# Tuning a nanobody against a bacterial antitoxin domain

The surface this nanobody covers is a patchwork of helices and loops, with exposed tryptophans and aliphatic side chains alongside a few aspartates. It belongs to an antitoxin Xre/MbcA/ParS-like toxin-binding domain-containing protein from Burkholderiales. Every structure and outcome here is a computer prediction, untested by experiment.

Target sequence: MLPERHLSQLTDPSAPHSPSAKARTVFTRRANAVVPLHWLSTAAAFSGTGGLVSGDDLADLIRHRCEVAGWLPDSEPVSLVARWIVTRAVVSLDSPWGPMFPLFQFDLPTASVIDAMTPLLNELRPVFDDVELALWFVTPNDWLGGARPVSAMHHSLPAVLQAARADRFVAGGQ

Starting nanobody: QVQLQESGGGLVQAGGSLRLSCAASGNTEFFFLMGWYRQAPGKEREFVAAITSRGKPNYADSVKGRFTISRDNAKNTVYLQMNSLKPEDTAVYYCASFSSGYWGQGTQVTVSS

In silico complex, binder last:
């Protein structure tokens, strides 16, 4: 049984002076009007795992899930998203709408990043840029017998970590 | 299979209005950020407007105050109301899911001076 908190007790995250307004500056930036040439094909790589979301959309998804559950997250969702960016807990792709996040990284019902992300990002960031890093999770991997890391990490994190270490070694990062 | 079908393009005089529609069909569960981009001949693709599943709009500076994006989730349809049209708005307008990487065939908008 979840603790009962009424959602009417939440502070207004849209208020100009709120912590949410300050936190939103972490993932809000002036958009370039030019649509990147490859954006739609890159985004399509994630369509099977929930696609890409902006920081605002992600915060709204988390807030919605908390409202449905009838409880409050420990931190305001916009502040959670900002913290994940600052602590480098997640990967994101630069876009005209600000950073866009592969949705597979998140456990929305618990307002959290999947535990597997930290060790996998630590292994791969020395050798991959953000686009390569995000795509690594959704690309069939020979070390995993052709499985995608995003699929395998729910059942065999040690195997996915070995695949990440192998790919780090191949890419020349020691 | 996912399809995006645009409609509502055409020829209009400067200062006029058009309303574009984009009907989405198929599995659209993760269409969080839908909207429009445009491309005129010899120019780069230009973002026009996007709207989240919860109705938050985002506009390019060039269209703010003139264009309004809206969404009807029950019909899986996104609309672009284009007012005070200018000749420089002439382009093919494409509906897209920017969150999932799908796009339509485009609809021509021509604004005569």
């Amino acid at each position: 049984m979840l603790p009962e908190r009424h959602l009417s007790q939440l502070t207004d995250p849209s208020a100009p002076h709120s912590p949410s307004a300050k936190a939103r500056t972490v993932f809000t930036r002036r958009a370039n009007a030019v649509v990147p040439l490859h954006w739609l094909s890159t985004a399509a790589a994630f369509s099977g795992t929930g696609g890409l979301v902006s920081g605002d959309d992600l915060a709204d998804l988390i807030r919605h899930r908390c409202e449905v559950a009838g409880w409050l997250p420990d931190s305001e969702p916009v502040s959670l998203v900002a913290r994940w960016i600052v602590t480098r807990a997640v990967v994101s792709l630069d876009s005209p709408w600000g950073p866009m996040f592969p949705l597979f990284q998140f456990d929305l019902p618990t307002a959290s990043v999947i535990d597997a992300m930290t060790p996998l990002l630590n292994e791969l960031r020395p050798v991959f840029d953000d686009v390569e890093l995000a795509l690594w999770f959704v690309t069939p991997n020979d070390w995993l017998g052709g499985a995608r890391p995003v699929s395998a990490m729910h059942h065999s994190l040690p195997a996915v970590l070995q695949a990440a270490r192998a790919d780090r070694f191949v890419a020349g990062g020691q | 299979q996912v399809q995006l079908q645009e409609s509502g393009g055409g020829l209009v005089q400067a200062g006029g209005s058009l309303r574009l529609s984009c009907a989405a069909s198929g599995n659209t569960e993760f269409f969080f950020l839908m909207g429009w981009y445009r491309q005129a001949p010899g120019k780069e693709r230009e973002f026009v407007a996007a709207i989240t599943s919860r109705g938050k709009p985002n506009y390019a500076d060039s269209v703010k105050g003139r264009f309004t994006i809206s969404r009807d989730n029950a019909k899986n349809t996104v609309y672009l109301q284009m007012n005070s049209l200018k000749p420089e708005d002439t382009a093919v307008y494409y509906c897209a899911s920017f969150s999932s990487g799908y796009w339509g065939q485009g609809t021509q908008v021509t604004v005569s001076s």

Numbering runs sequentially along each chain, without an antibody scheme. Initially, the binder's Phe30 and Phe32 in CDR1 rest on the target around Gly50, Val53 and Leu61, while its CDR2 faces target Asp57 and Asp60. In CDR3, Phe98 and Ser99 make backbone hydrogen bonds to target Trp39 and Leu52. The framework's Tyr37 and Trp103 cover target Leu40.

Each design mutates the incumbent, the best binder so far, and is compared with it.

## 1. S99I

S99I makes predicted binding much weaker. The binder's Ser99 pairs backbone to backbone with target Leu52, but with isoleucine no reliable pose emerges. A branched side chain may be too bulky where the chains come so close. Serine stays.

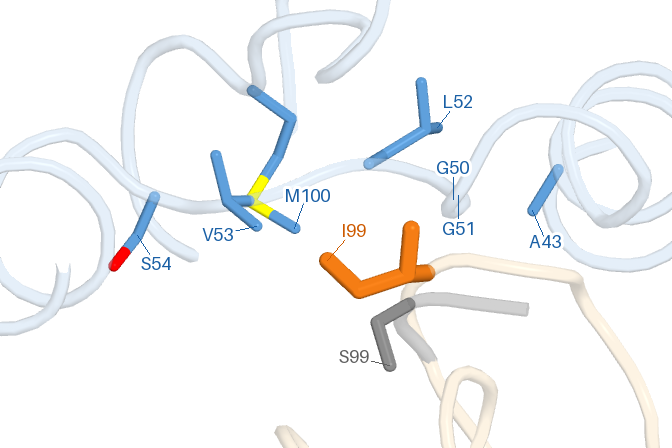
S99I laid onto the earlier pose near target Leu52, Val53 and Met100, with the old side chain gray, the new one orange and target residues blue. Throughout, dashed lines are the polar contacts of just the one model drawn; a bond that most other predictions lack is treated as absent in the text.

## 2. F32I+F98Y

With F32I+F98Y, predicted binding is sharply reduced. Binder Phe32 lies against target Val53, Leu61 and Leu103, and Phe98 against target Leu40 and Trp97. The variant has no dependable placement, so its contacts cannot show which mutation is responsible. Both are dropped.

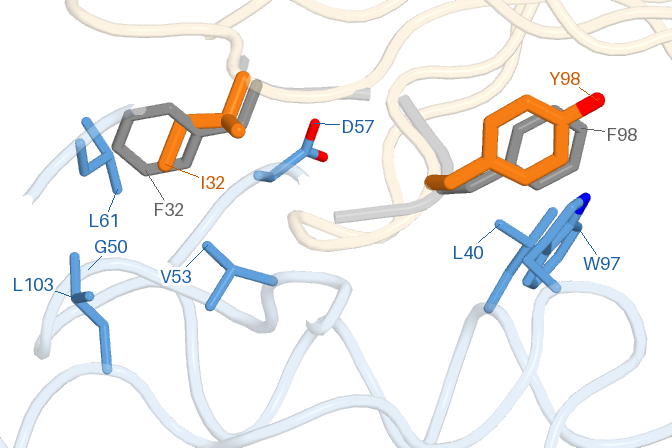
F32I+F98Y overlaid on the earlier pose, with target Leu40, Val53, Leu61 and Trp97.

## 3. F30S+F32L

F30S+F32L leaves predicted binding essentially unchanged. Ser30 gives up the phenylalanine's contacts with target Gly50 and Leu103, while Leu32 keeps target Val53 and trades Leu61 and Leu103 for Asp57. These CDR1 rings appear dispensable, although new contacts from binder Phe47 and Ser99 may compensate. The incumbent stands.

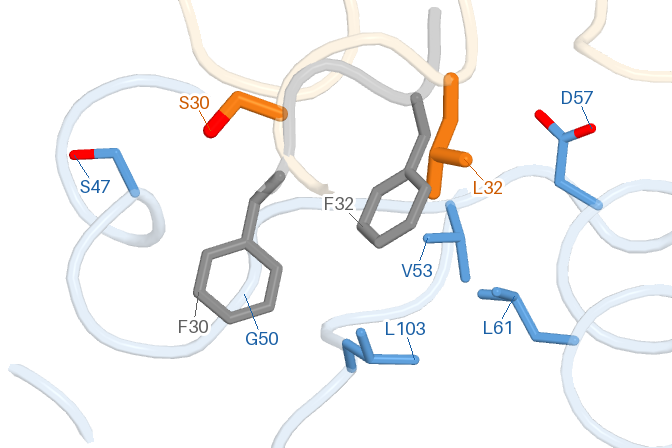
F30S+F32L beside target Gly50, Val53, Asp57, Leu61 and Leu103.

## 4. Y102G

Y102G is expected to enhance affinity. The binder's Tyr102, in CDR3, only grazes target Leu40 and Ser47, and glycine makes no lasting contact. Binder Ser99, however, gains a hydrogen bond to the backbone of target Leu52. The loop may settle differently, though the same bond appeared in design 3 without a net benefit. This becomes the incumbent.

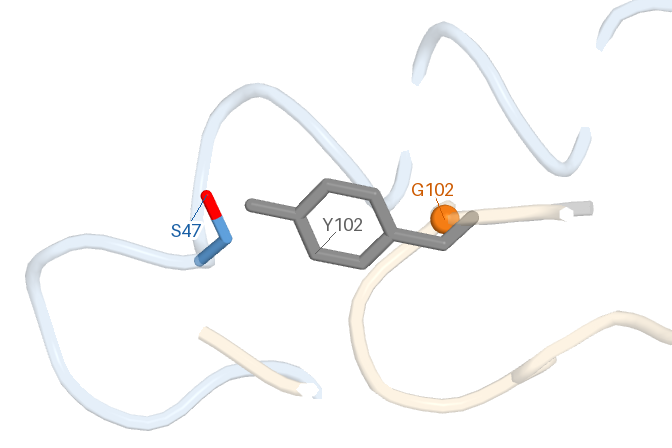
Y102G near target Ser47.

## 5. S53E

Predicted binding is weaker with S53E. In CDR2, Ser53 hydrogen-bonds to target Asp57, whereas glutamate hardly reaches it, and binder Phe32 loses its contact with that aspartate too. Replacing a hydrogen-bond donor with a negative charge beside another negative charge probably explains the loss. Ser53 is retained.

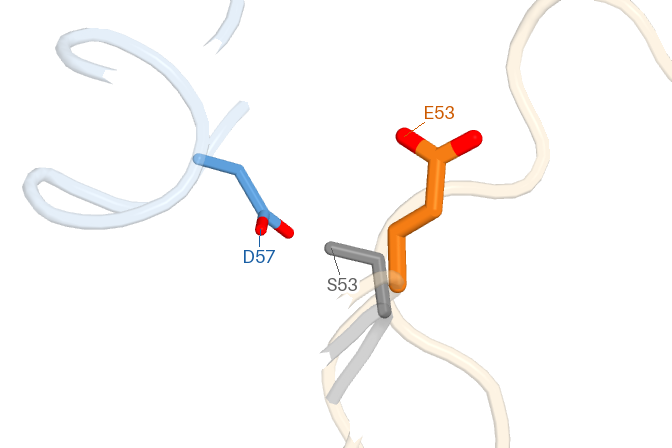
S53E next to target Asp57.

## 6. L33R+R54W

L33R+R54W greatly reduces predicted binding. Binder Leu33 sits against target Trp97 and Met100, and binder Arg54 forms a salt bridge with target Asp60. The variant cannot be placed with confidence. Putting charge into a hydrophobic patch and removing a charge pair could each be costly, but their effects are not separated here. Neither is kept.

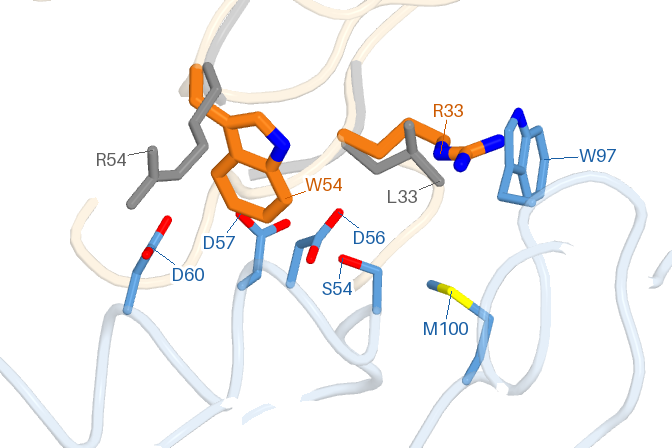
L33R+R54W superimposed on the earlier pose, with target Asp60, Trp97 and Met100.

## 7. L33Y+F98Y

For L33Y+F98Y, predicted binding is far weaker. Tyr33 still meets target Trp97 but loses Met100, and binder Ala50 comes off Trp97. Tyr98 preserves the phenylalanine's contacts and adds target Val35, and the framework gains contacts too.

More contact is evidently no guarantee. The larger, more polar side chains may fit poorly around the target's tryptophan. F98Y also featured in design 2, but neither design isolates it. The incumbent holds.

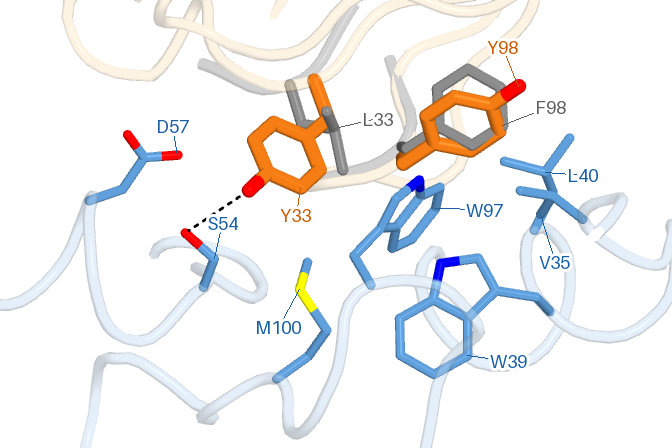
L33Y+F98Y among target Val35, Trp39, Leu40, Trp97 and Met100.

## 8. G101L

G101L is expected to reduce affinity substantially. Gly101 in CDR3 skims the target helix carrying Leu40, Ala43 and Ala44. Leucine presses against both alanines, but the binder shifts, and its Phe98 loses the backbone hydrogen bond to target Trp39. Contacts are gained and lost elsewhere, suggesting that the added bulk levers the binder out of position. Glycine remains.

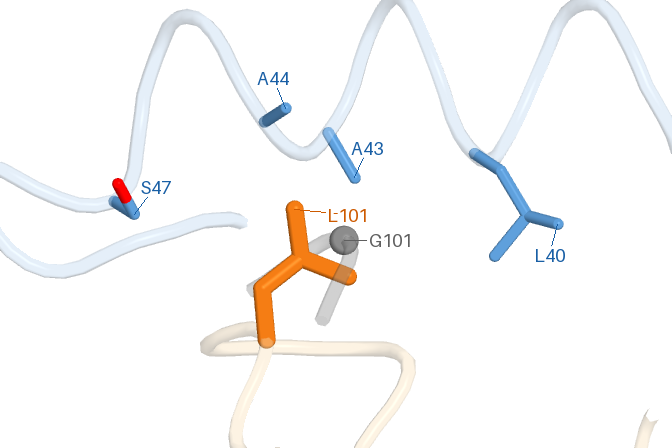
G101L facing target Leu40, Ala43, Ala44 and Ser47.

## 9. F98L

Predicted binding is improved by F98L. Leucine keeps the backbone hydrogen bond to target Trp39 and still nestles against Trp39 and Trp97, giving up only Leu40. No added contact explains the gain, though a smaller hydrophobic side chain may sit more comfortably between the tryptophans. The new incumbent carries F98L and Y102G.

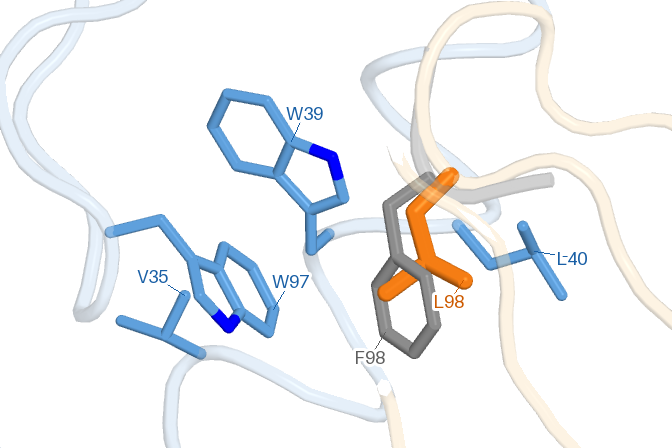
F98L with target Val35, Trp39, Leu40 and Trp97.

## 10. S99A

S99A makes little difference to predicted binding. Alanine loses the serine side chain's hydrogen bond to target Leu52 but preserves the backbone pairing. The hydroxyl therefore seems optional, which also weakens it as an explanation for design 4. The incumbent keeps serine.

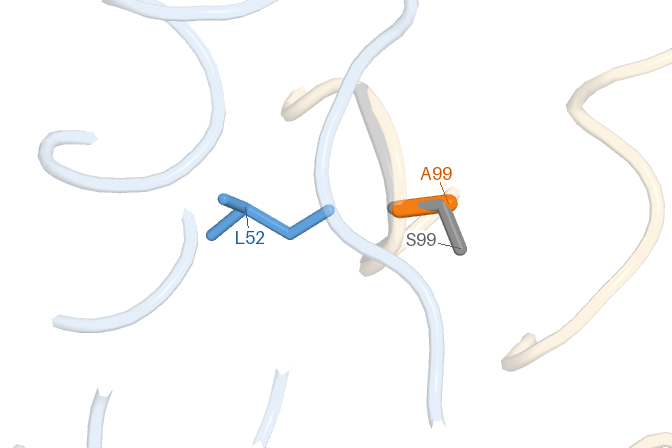
S99A alongside target Leu52.

## 11. S99L

With S99L, predicted binding falls steeply. Leucine keeps the backbone pairing and adds packing against target Leu52, Val53 and Met100. Meanwhile, binder Arg54, Ala96 and Leu98 lose packing against target Asp56, Leu40 and Trp39, respectively. Taken with the isoleucine and alanine results, this suggests that position 99 has room only for a small residue. The mutation is discarded.

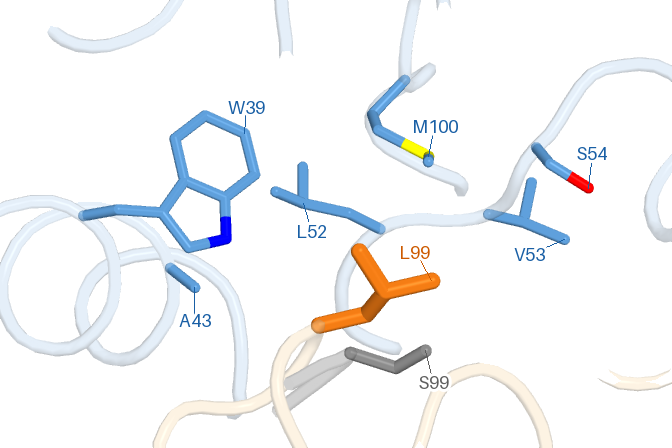
S99L among target Trp39, Leu52, Val53 and Met100.

## 12. S100P

S100P leaves predicted binding much weaker. The binder's Ser100 lightly brushes target Ala43, Ala44 and Ser47. With proline, the nanobody adopts a different pose, and this residue only just reaches target Gly50. Proline's constrained backbone may distort the CDR3 stretch that pairs with the target. Ser100 stays.

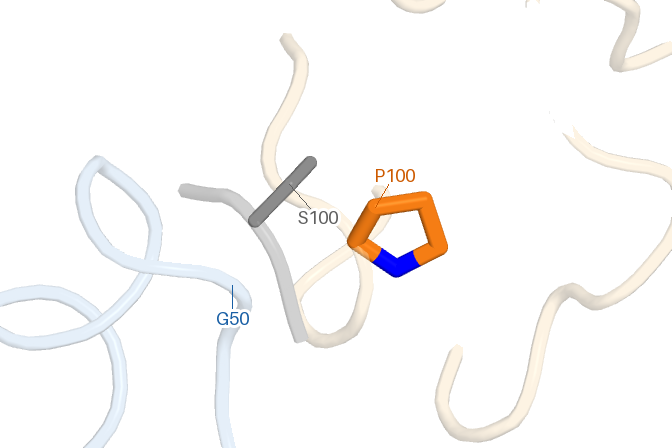
S100P near target Gly50, with the old binder laid onto the new pose.

## 13. S53P

A large drop in predicted binding follows S53P. Proline touches target Asp57 but cannot donate the hydrogen bond that serine does. Binder Asn58 also loses its hydrogen bond to target Trp97. As with glutamate, the missing donor is a likely cause, perhaps compounded by a stiffer CDR2. The incumbent is unchanged.

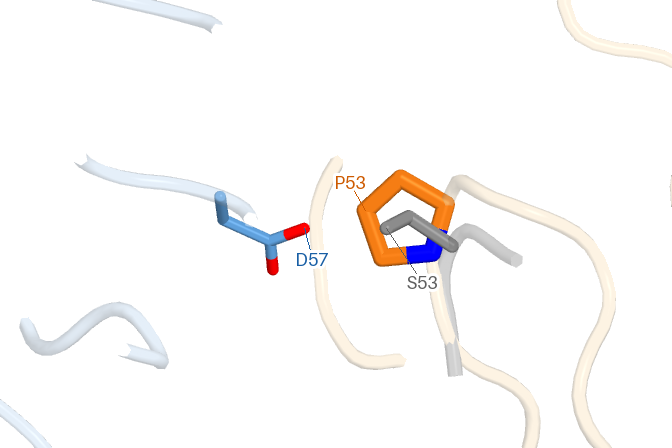
S53P against target Asp57.

## 14. F32N

Predicted binding is about the same with F32N. Asparagine keeps contact with target Asp57 but lets go of Val53 and Leu61. Elsewhere, binder Phe47 gains packing on target Trp97, while binder Asn58 loses its hydrogen bond there, so that bond alone is unlikely to explain design 13. Position 32 again seems tolerant, but the mutation is not adopted.

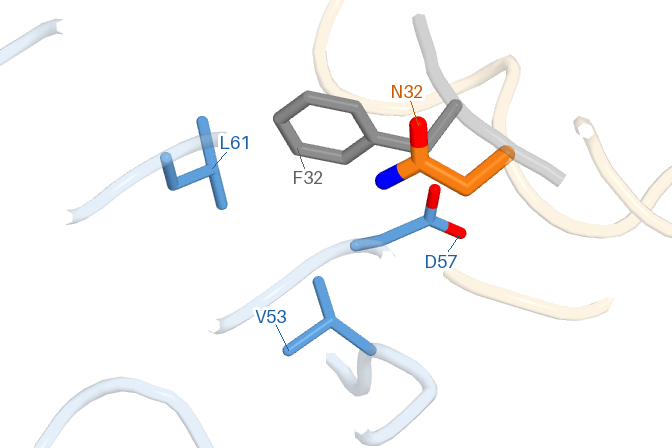
F32N with target Val53, Asp57 and Leu61.

## 15. T28Y+G102Y

T28Y+G102Y gives stronger predicted binding. In CDR1, Thr28 has no stable contact, whereas tyrosine reaches target Leu61. The restored Tyr102 rests on target Ser47, which glycine left uncovered. The pose shifts: binder Asn58 packs against target Trp97, binder Glu29 loses a salt bridge to target Arg65, and binder Arg54 approaches the like-charged target Arg24.

The added packing may outweigh these electrostatic costs. Since removing Tyr102 helped earlier, Tyr28 is a tempting explanation, but it is not tested alone and the background now includes Leu98. Both mutations enter the incumbent.

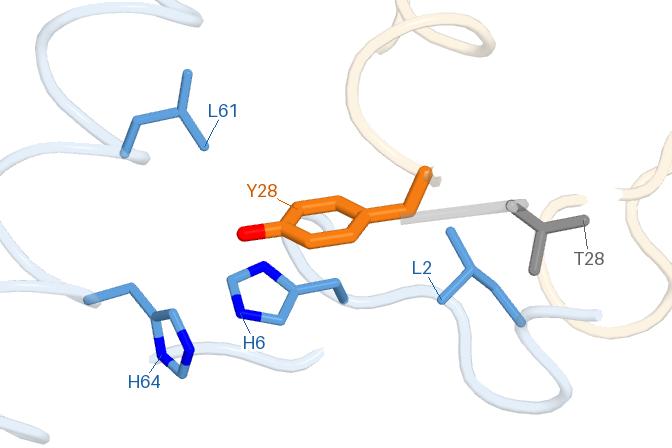
The T28Y mutation near target Leu2, His6, Leu61 and His64, with the old binder laid onto the new pose.

## 16. G26M+F31Y

G26M+F31Y is expected to reduce affinity considerably. Binder Gly26 grazes target Met1, and binder Phe31 lies against target Leu2. Neither replacement holds a contact, the pose moves, and binder Asn58 loses its packing on target Trp97. CDR1 may have lost its hold on the target's N-terminus, although either mutation could be responsible. Both are left behind.

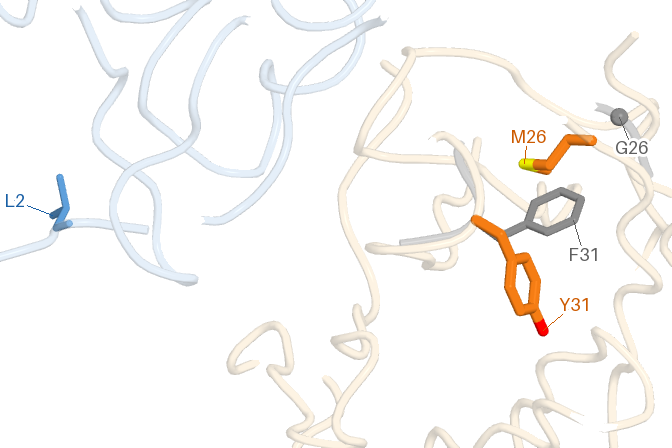
G26M+F31Y near target Leu2.

## What this target wants

The best binder is design 15, with a confidently modelled interface and much stronger predicted binding than the start. Because position 102 returns to tyrosine, its net mutations are T28Y+F98L.

Final nanobody: QVQLQESGGGLVQAGGSLRLSCAASGNYEFFFLMGWYRQAPGKEREFVAAITSRGKPNYADSVKGRFTISRDNAKNTVYLQMNSLKPEDTAVYYCASLSSGYWGQGTQVTVSS

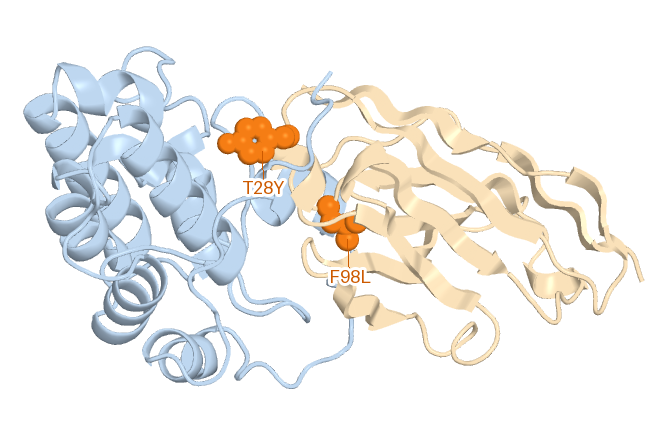
The final complex, with the target pale blue, the binder pale orange and side chains that differ from the start as orange spheres.

The predictions favor a compact CDR3. Leucine at binder position 98 suits target Trp39 and Trp97, serine or alanine at 99 allows close backbone pairing with target Leu52, and Ser100 and Gly101 are best left alone. In CDR2, they favor a small hydrogen-bond donor at 53 for target Asp57.

Binder Leu33 on target Trp97 and Met100, Arg54 on target Asp60, and Phe31 on target Leu2 look worth keeping, though each was changed only in combination. The same caveat applies to adding Tyr28 against target Leu61. Framework Tyr37 and Trp103 cover target Leu40 but were never varied. Position 32, and possibly 30, allows more freedom, while the preference at 102 may depend on context.

The changes to avoid, according to the predictions, are bulk at 99 or 101, proline at 53 or 100, and negative charge facing target Asp57. Extra packing is a poor trade when it disturbs the rest of the interface.